Target, a class B sortase from Eubacterium: MFCMRESKGQVFNKNYSFYGTPYLSAYCDLKESDNLIIYGHNINGGKMFGALEQYIDKNFFDRHRNIYFTTDRRRESEVFAVMCVNIREFKYWKFVMARDEKDYGEFVEKVLEHSLLNTGEKPKYGEQMLMLSTCDNGKGDDWRIVVVGKEI

Starting design, a 67-residue minibinder: MIIENFNDDDDPDDIAILVRTPNGELIIIAIFDESKTTKEQREKKLKKWEKKGKKRWKKILKKLKQQ

Structure prediction before any mutation:
Amino acid sequence: MFCMRESKGQVFNKNYSFYGTPYLSAYCDLKESDNLIIYGHNINGGKMFGALEQYIDKNFFDRHRNIYFTTDRRRESEVFAVMCVNIREFKYWKFVMARDEKDYGEFVEKVLEHSLLNTGEKPKYGEQMLMLSTCDNGKGDDWRIVVVGKEI
Amino acid sequence: MIIENFNDDDDPDDIAILVRTPNGELIIIAIFDESKTTKEQREKKLKKWEKKGKKRWKKILKKLKQQ
């Protein structure tokens, strides 16, 4: 599980930690992967990656469906799930590339099973998923909020 | 040391995040309150944030190299 560990001041003193900066999982390829996973620091107050916790509220979810995702060009994803998951029970970060359509479908069903909200939407094989994952959601080191979108 | 949300001046409900790739490149993520914005307003803000994000990214890279 790649997740930023954070201890105020200690890790930063070593000059090798990039904690506090959201980052794309080293296993992901922007062009080729079926699932793009971005990790970020979770801070109370809702102004940073921690604002993703607000997706648990249906009204917030319904008003924030589109994620604009700019690399060398502007791309869009549509949120279809929000999970509050224990990393020991669902290792969502291990899925980067589906072996085939069945493998893709099985993963999507696991995402929907763990979603706190049921939108009726889901990606089809071949559509790239985008996960915005917290590293610490205030429930302990093992719990994550993960907002899941599908590229449109 | 690193700011994840850099849009505070415009609308507190909007989210703009700088993301680092493994090779040190920049990704920008933006999320809007769709009940309060039009497509045209979002496009205008995206252009502004893309410019601000690139400028801030250069500062972040300088700080990381100085360590």
């Amino acid at each position: 599980m790649f997740c930023m560990r954070e201890s105020k001041g200690q890790v930063f003193n070593k000059n090798y930690s990039f904690y506090g900066t959201p980052y794309l999982s080293a296993y992901c390829d922007l062009k080729e992967s079926d699932n793009l996973i971005i990790y970020g620091h979770n801070i109370n107050g809702g102004k940073m990656f921690g604002a993703l916790e607000q997706y648990i509220d249906k009204n917030f979810f319904d008003r924030h469906r589109n994620i604009y995702f700019t690399t060398d060009r502007r791309r869009e994803s549509e949120v279809f799930a929000v999970m509050c998951v224990n990393i020991r029970e669902f290792k969502y970060w291990k899925f980067v590339m589906a072996r085939d359509e069945k493998d893709y479908g099985e993963f999507v069903e696991k995402v929907l099973e763990h979603s706190l909200l049921n939108t009726g939407e889901k990606p089809k094989y071949g559509e790239q998923m985008l996960m915005l994952s917290t590293c610490d959601n205030g429930k302990g080191d093992d719990w994550r909020i993960v907002v899941v979108g599908k590229e449109i | 040391m690193i700011i994840e949300n850099f849009n505070d001046d415009d609308d507190p409900d909007d989210i703009a995040i700088l993301v680092r790739t493994p090779n040190g490149e920049l990704i920008i993520i933006a999320i809007f309150d769709e009940s309060k914005t039009t497509k045209e307003q979002r496009e205008k803000k995206l252009k502004k944030w893309e410019k601000k994000g690139k400028k801030r990214w250069k500062k972040i890279l300088k700080k990381l190299k100085q360590q």

In the starting model, the binder's first strand paired with target Pro22 and Leu24, and its second with target Tyr68 and Thr70. The following loop met target Arg63 to Asn66, and the helix reached target Tyr68 and Arg74. All structures and effects on binding reported here were computed, not measured. Each mutant was built from and compared with the working design, the best so far. Residues belong to the binder unless assigned to the target.

The first mutant combined Leu18 to Thr, Ile27 to Ala and Ala30 to Arg. Leu18 had grazed target Pro22, Ile27 had packed against target Leu30, Phe69 and Thr71, and Ala30 had paired with the backbone of target Tyr68. The prediction was essentially unchanged binding. The pose shifted and Ala27 lost target Leu30, but Arg30 kept the backbone bond, which may have mattered more than the side chain.

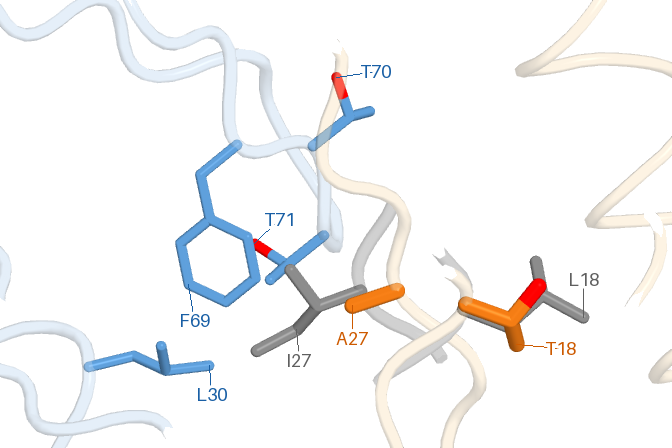
Ile27 to Ala and Leu18 to Thr with target Leu30, Phe69, Thr70 and Thr71, old side chains in gray, new ones in orange and target residues in blue. In every panel, a dashed line is a polar contact in that particular model; the text follows the consensus of the predictions, so the two can differ.

Asp33 to Asn and Ser35 to Ala changed the loop after the second strand. Both original residues had touched target Arg63, Asp33 through a salt bridge. Predicted affinity stayed about the same. Asn33 retained only target His64, while Ala35 still met target Arg63, suggesting that the salt bridge was dispensable.

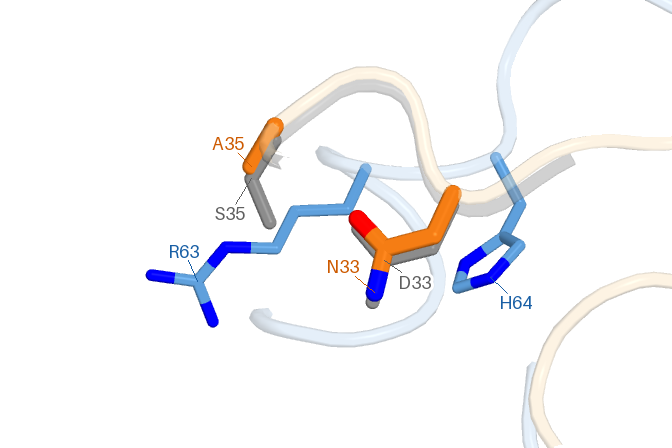
Asp33 to Asn and Ser35 to Ala with target Arg63 and His64.

Met1 to Trp, Ile28 to Tyr and Phe32 to Leu came next. Met1 had brushed target Tyr19, Ile28 had paired with the backbone of target Thr70, and Phe32 had rested on target Tyr68. Together they reduced modelled binding. Trp1 reached target Leu24, Tyr28 packed against target Thr70, and Leu32 made only glancing contacts. The pose shifted and Arg20 lost its backbone bonds to target Pro22 and Leu24, so the new bulk may have disturbed strand pairing.

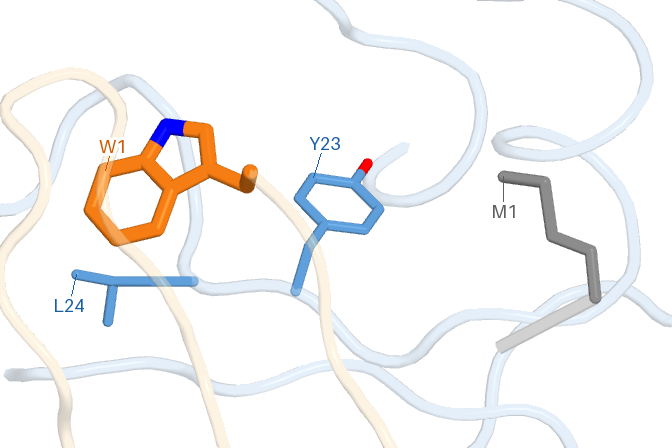
Met1 to Trp with target Tyr23 and Leu24, the old binder laid onto the new pose.

Ile28 to Tyr was then paired with Asp33 to Val, altering the residues bonded to target Thr70 and Arg63, respectively. The prediction was weaker binding. Tyr28 again packed against target Thr70, Val33 could form no salt bridge, and neighbouring Ile29 lost target Ile38. Since Asn33 had been tolerated without the bridge, Tyr28 was the likelier cause, though Val33 could not be excluded.

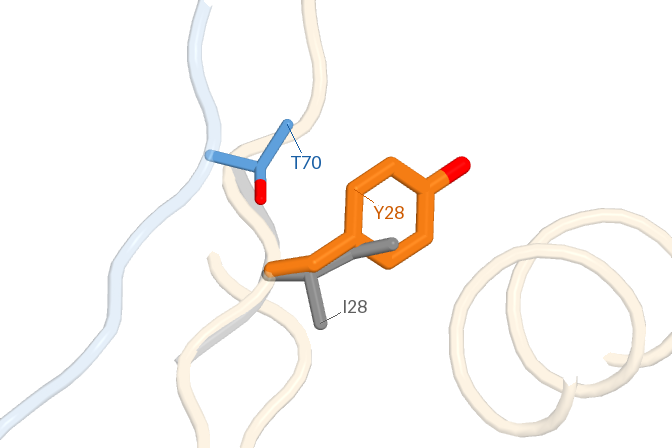
Ile28 to Tyr with target Thr70.

Phe32 to Asp and Arg42 to Lys replaced two residues that had packed against target Tyr68, with Arg42 also donating a hydrogen bond. Computed affinity hardly changed. Lys42 kept only the packing and Asp32 left that ring, while Asp13 gained a salt bridge to target Arg63. The lost contacts were apparently minor or compensated.

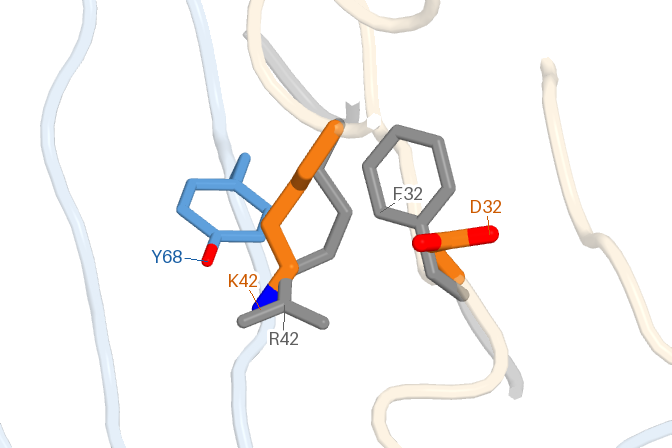
Phe32 to Asp and Arg42 to Lys with target Tyr68.

Glu34 to Asp was combined with Glu50 to Lys. Glu34 had bonded to the backbone of target Arg63, Arg65 and Asn66, and Glu50 to target Thr70 and Arg74. The pair left modelled binding about level. Lys50 lost both polar interactions but still touched target Thr70. The shorter Asp34 kept its bonds to target Arg63 and Arg65, probably enough to hold the loop.

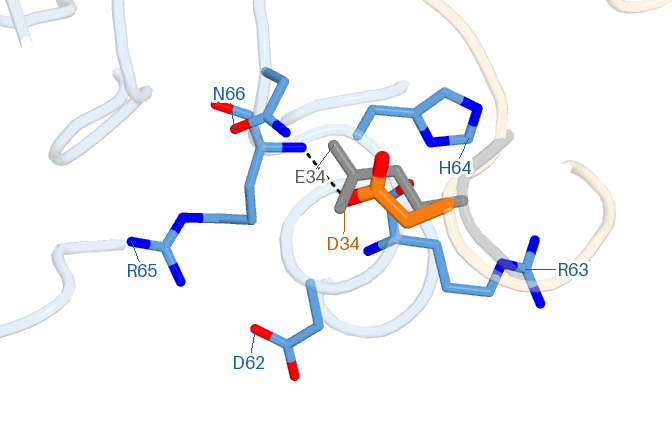
Glu34 to Asp with target Asp62 through Asn66.

Another mutant carried Arg20 to Tyr, Ile28 to Arg and Phe32 to Val. Arg20 had touched target Phe18 and paired with target Pro22 and Leu24, while Ile28 and Phe32 had met target Thr70 and Tyr68. The prediction was much weaker binding. Arg28 added a bond to the backbone of target Thr71 and Val32 barely reached the target. In the shifted pose, Tyr20 had no steady contact and Val19 lost target Pro22 and Tyr23, so the first strand's displacement plausibly explained the loss.

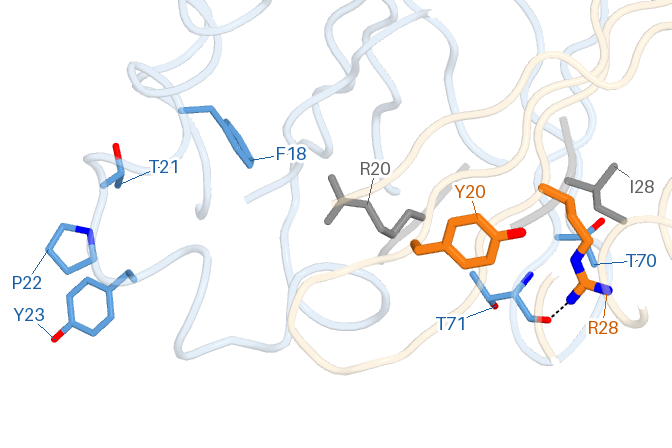
Ile28 to Arg and Arg20 to Tyr with target Phe18, Thr21 to Tyr23, Thr70 and Thr71.

Val19 to Lys, Asp33 to Gln and Arg42 to Val followed. Val19 had sat against target Pro22, Tyr23 and Ile38, while Asp33 and Arg42 had bonded to target Arg63 and Tyr68. Predicted affinity fell sharply. The complex could not be modelled reliably, leaving the new contacts unknown. Placing a charged lysine in a largely nonpolar patch was the most plausible cause, although it was not tested alone.

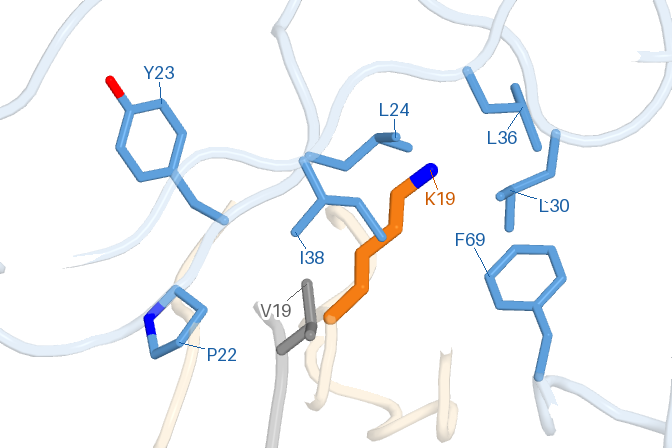
Val19 to Lys laid onto the earlier pose, with target Pro22, Tyr23, Leu24, Ile38 and Phe69.

Ile3 to Trp was made with Ile17 to Leu. Ile3 had lacked a steady contact, and Ile17 had packed against target Pro22 and Phe49. Modelled binding was essentially unaltered. Trp3 spread over target Gly20, Pro22, Ile43, Met48 and Phe49, and Leu17 moved to target Met48. Glu4 and Asn5 lost packing, perhaps cancelling any benefit.

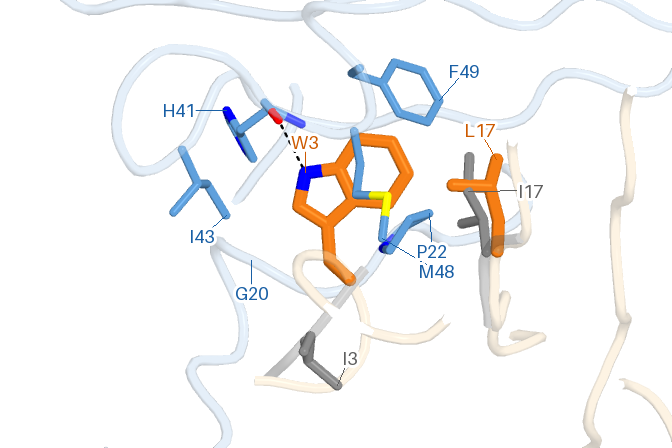
Ile3 to Trp and Ile17 to Leu with target Gly20, Pro22, Ile43, Met48 and Phe49.

Ala30 to Met and Phe32 to Leu both concerned target Tyr68, which Ala30 had met through its backbone and Phe32 through its ring. The prediction was enhanced binding, and this mutant became the working design. Met30 kept the backbone bond and added packing against target Tyr68, which Leu32 had left. Exchanging a rigid ring for a flexible nonpolar chain may have improved the fit, but neither replacement was isolated.

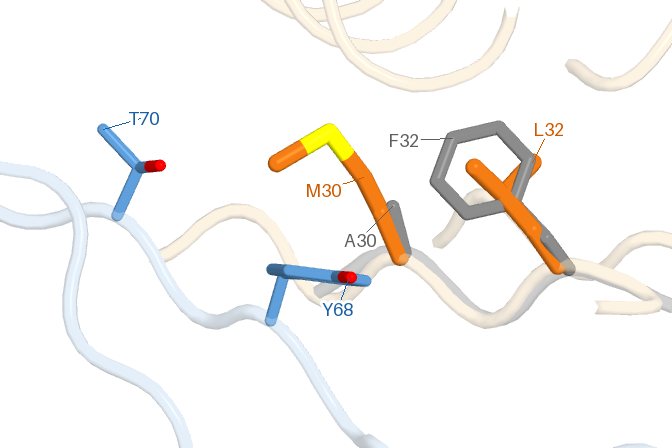
Ala30 to Met and Phe32 to Leu with target Tyr68 and Thr70.

On this background, Arg20 to Pro was combined with Lys47 to Glu. Arg20 had touched target Tyr16 and paired with target Pro22 and Leu24, while Lys47 had grazed target Arg74. Computed affinity stayed about the same. Glu47 remained peripheral, and Pro20, lacking a backbone NH, packed against target Thr21 without the pairing. The contacts did not explain this tolerance, which showed that losing those bonds need not be costly.

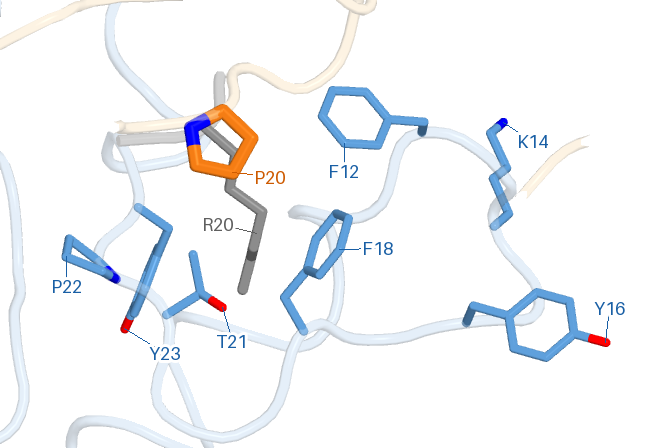
Arg20 to Pro with target Tyr16, Phe18, Thr21, Pro22 and Tyr23.

Glu4 to Leu, Asp33 to Phe and Glu43 to Arg removed three acidic residues. Glu4 had packed against target Thr21 and Pro22, and the others had formed salt bridges with target Arg63 and Arg74, respectively. The set reduced modelled binding. Leu4 lost steady contact, Phe33 kept only packing, and Arg43 barely reached target Arg74. Losing several negative charges together may have suited this arginine-bearing surface poorly.

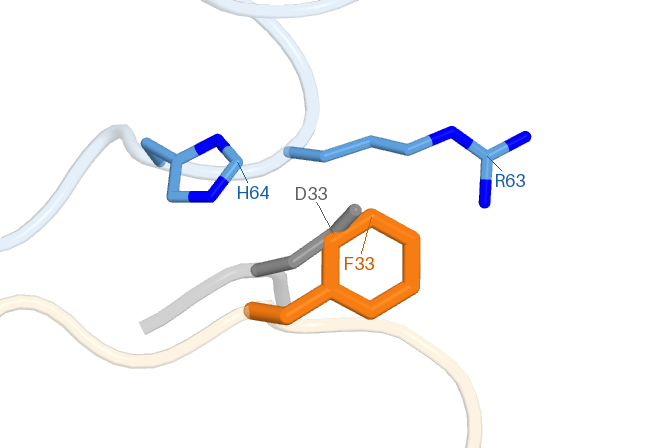
Asp33 to Phe with target Arg63 and His64.

Gly24 to Phe accompanied Met30 to Ala. Gly24 had made no steady contact, whereas Met30 had packed against target Tyr68. The prediction was little change in binding. Ala30 kept just the backbone bond, and Phe24 reached target Phe18. Either this aromatic contact compensated, or Met30 had contributed less than its packing suggested.

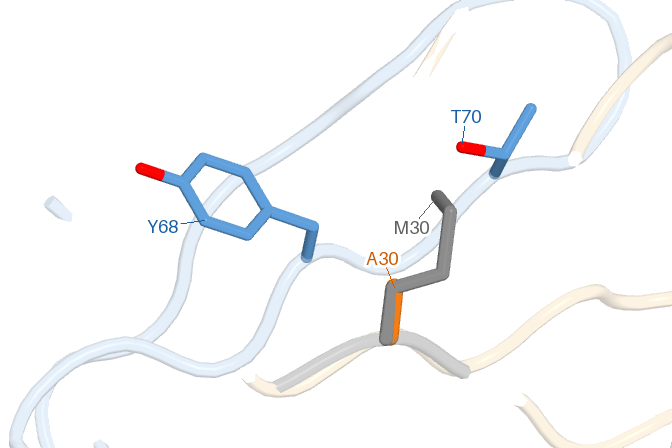
Met30 to Ala with target Tyr68 and Thr70.

Leu18 to Val, Ile60 to Val and Leu61 to Met were conservative replacements. Leu18 had brushed target Thr21 and Pro22, and the two helix residues had lacked steady contacts. Predicted affinity was much the same. The new side chains were equally uninvolved, which probably explained the result.

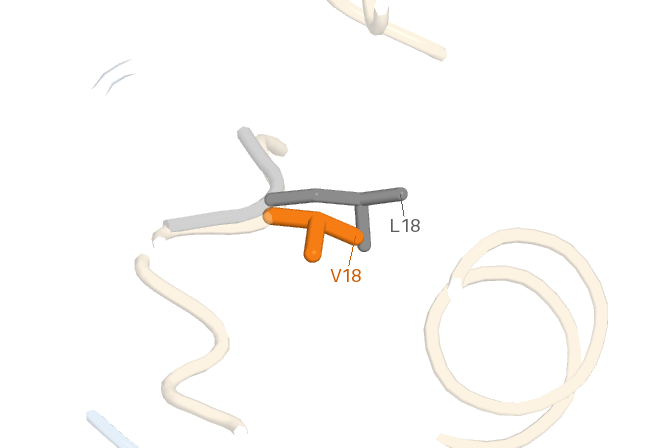
Leu18 to Val, with no target residue close enough to be drawn.

Ile2 to Ser, Met30 to Ile and Lys63 to Glu were then combined. Ile2 had grazed target Tyr19 through Thr21, Met30 had lain against target Tyr68, and Lys63 had made no steady contact. They boosted modelled binding, and this mutant became the working design. Ser2 lost contact, Ile30 kept only the backbone bond, and Glu63 brushed target Asn15 and Ser17. Elsewhere, Ile3 settled onto target Tyr16 and Ser17, and Arg20 bonded to the backbone of target Phe18. The gain may have come from these indirect adjustments or from isoleucine's preference for strands.

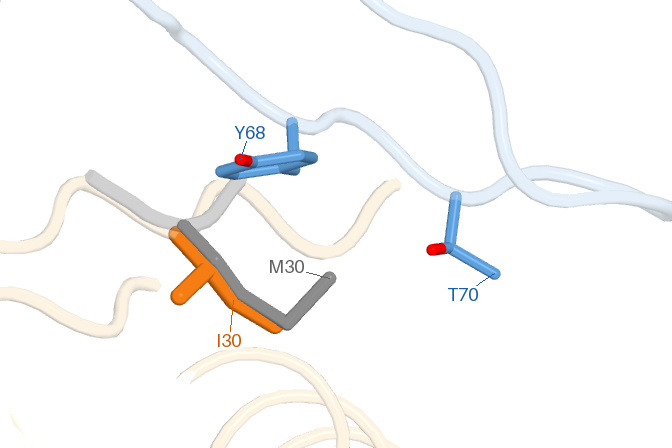
Met30 to Ile with target Tyr68 and Thr70.

Ile17 to Thr and Glu43 to Asp altered residues that had packed against target Pro22 and formed a salt bridge with target Arg74, respectively. The prediction was roughly unchanged binding. Thr17 touched target Met48 instead, and the shorter Asp43 lost the bridge. Neither original contact appeared essential.

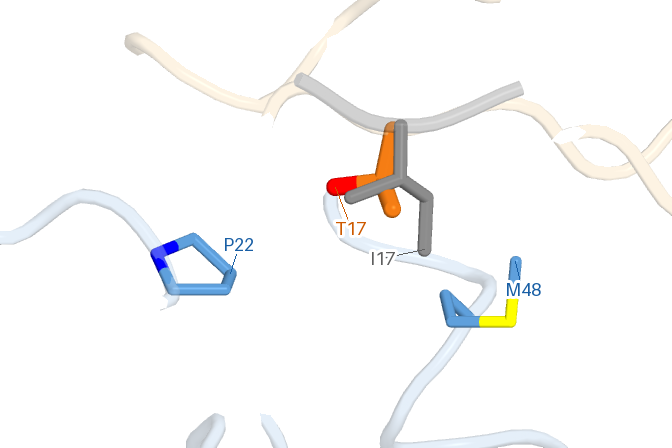
Ile17 to Thr with target Pro22 and Met48.

Ile28 to Met was paired with Lys47 to Glu. Ile28 had bonded to the backbone of target Thr70, and Lys47 had skimmed target Arg74. Computed affinity decreased. Met28 added packing against target Thr70 and Glu47 stayed peripheral, but Ile3 lost target Tyr16 and Arg20 lost its bonds to target Phe18 and Tyr19. Because Glu47 had been tolerated earlier, the result pointed to position 28, where a β-branched side chain may have supported the strand.

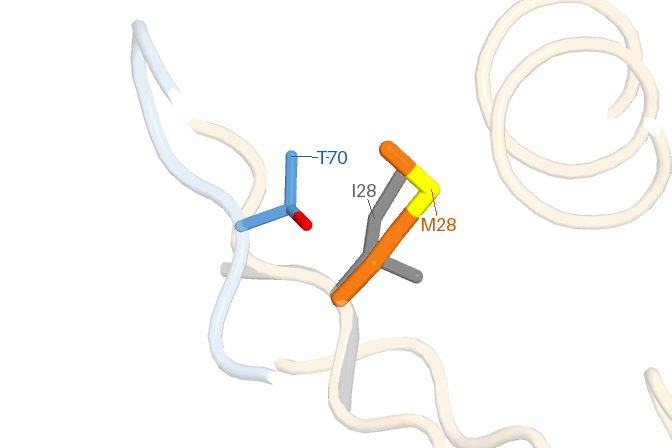
Ile28 to Met with target Thr70.

Glu4 to Thr, Ile30 to Ala and Glu34 to Lys were made together. Glu4 had touched target Pro22, Ile30 had paired with target Tyr68, and Glu34 had bonded to target Arg63 and Asn66. The combination greatly reduced modelled binding. The pose shifted, Thr4 lost contact, and Lys34 barely reached target Arg63, although Ala30 stayed paired. As Asp34 had been tolerated, charge reversal beside target Arg63 and Arg65 was a likely contributor.

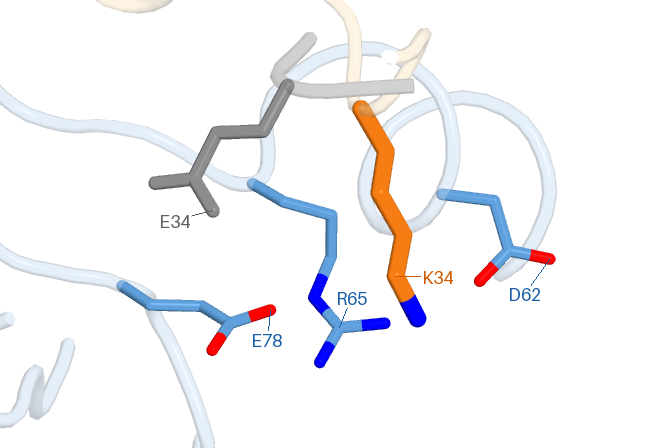
Glu34 to Lys with target Asp62, Arg65 and Glu78, the old binder laid onto the new pose.

Ile29 to Phe was combined with Glu43 to Lys and Leu46 to Gln. Ile29 had lightly touched target Ile38 and Ile67 through Phe69, Glu43 had formed a salt bridge with target Arg74, and Leu46 had packed against target Tyr68 and Arg74. The prediction was about equal binding. Phe29 packed against target Ile38, Ile67, Phe69 and Leu130, Gln46 bonded to target Thr70 and Arg74, and Lys43 merely packed against the latter. Ile28 lost its backbone bond to target Thr70, possibly offsetting these gains.

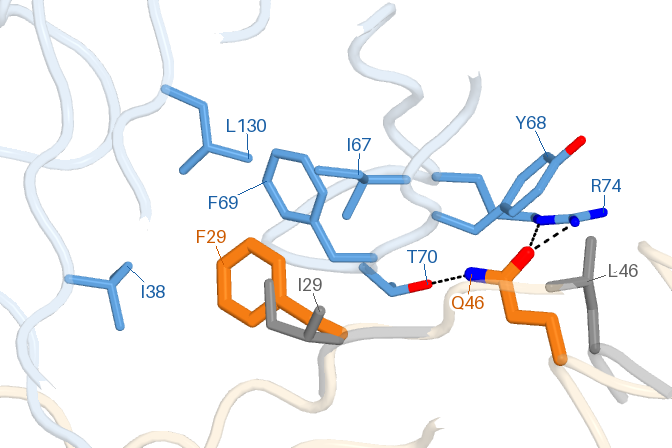
Ile29 to Phe and Leu46 to Gln with target Ile38, Ile67 through Thr70, Arg74 and Leu130.

The best design carried Ile2 to Ser, Ala30 to Ile, Phe32 to Leu and Lys63 to Glu, and was predicted to bind far better than the starting design, with a confidently modelled interface.

Final design: MSIENFNDDDDPDDIAILVRTPNGELIIIIILDESKTTKEQREKKLKKWEKKGKKRWKKILKELKQQ

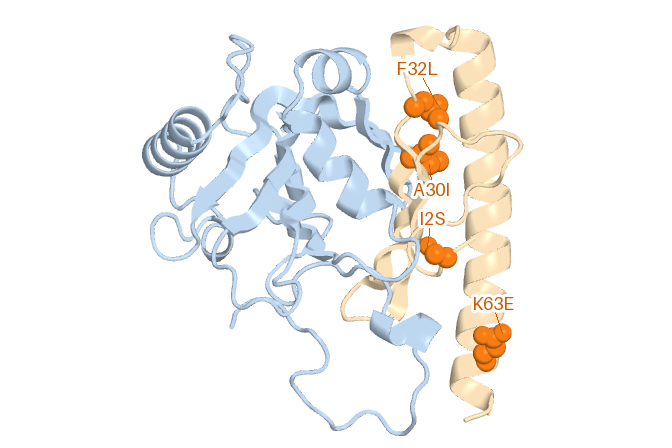
The final complex, target in pale blue and binder in pale orange, with side chains that differ from the start as orange spheres.

Overall, the predictions favored two strands paired with the target, through Arg20 at target Pro22 and Leu24 and through Ile28 and Ile30 at target Thr70 and Tyr68. They favored a compact nonpolar residue at 19, against target Pro22, Tyr23 and Ile38, and an acidic one at 34, beside target Arg63 through Asn66. Isoleucine was preferred at 28, since every mutant with Tyr, Arg or Met there fared worse despite added packing. Both improvements included a larger-than-alanine nonpolar residue at 30, together with Leu32. In the best design, nonpolar Trp57, Ile60, Leu61 and Leu64 also covered target Phe18.

The individual salt bridges from positions 33, 43 and 50 appeared dispensable, and extra hydrophobic contact did not reliably help. Although the replacements always came in groups, the predictions argued against lysine at 19 or 34, longer side chains at 28, and removing several acidic residues at once.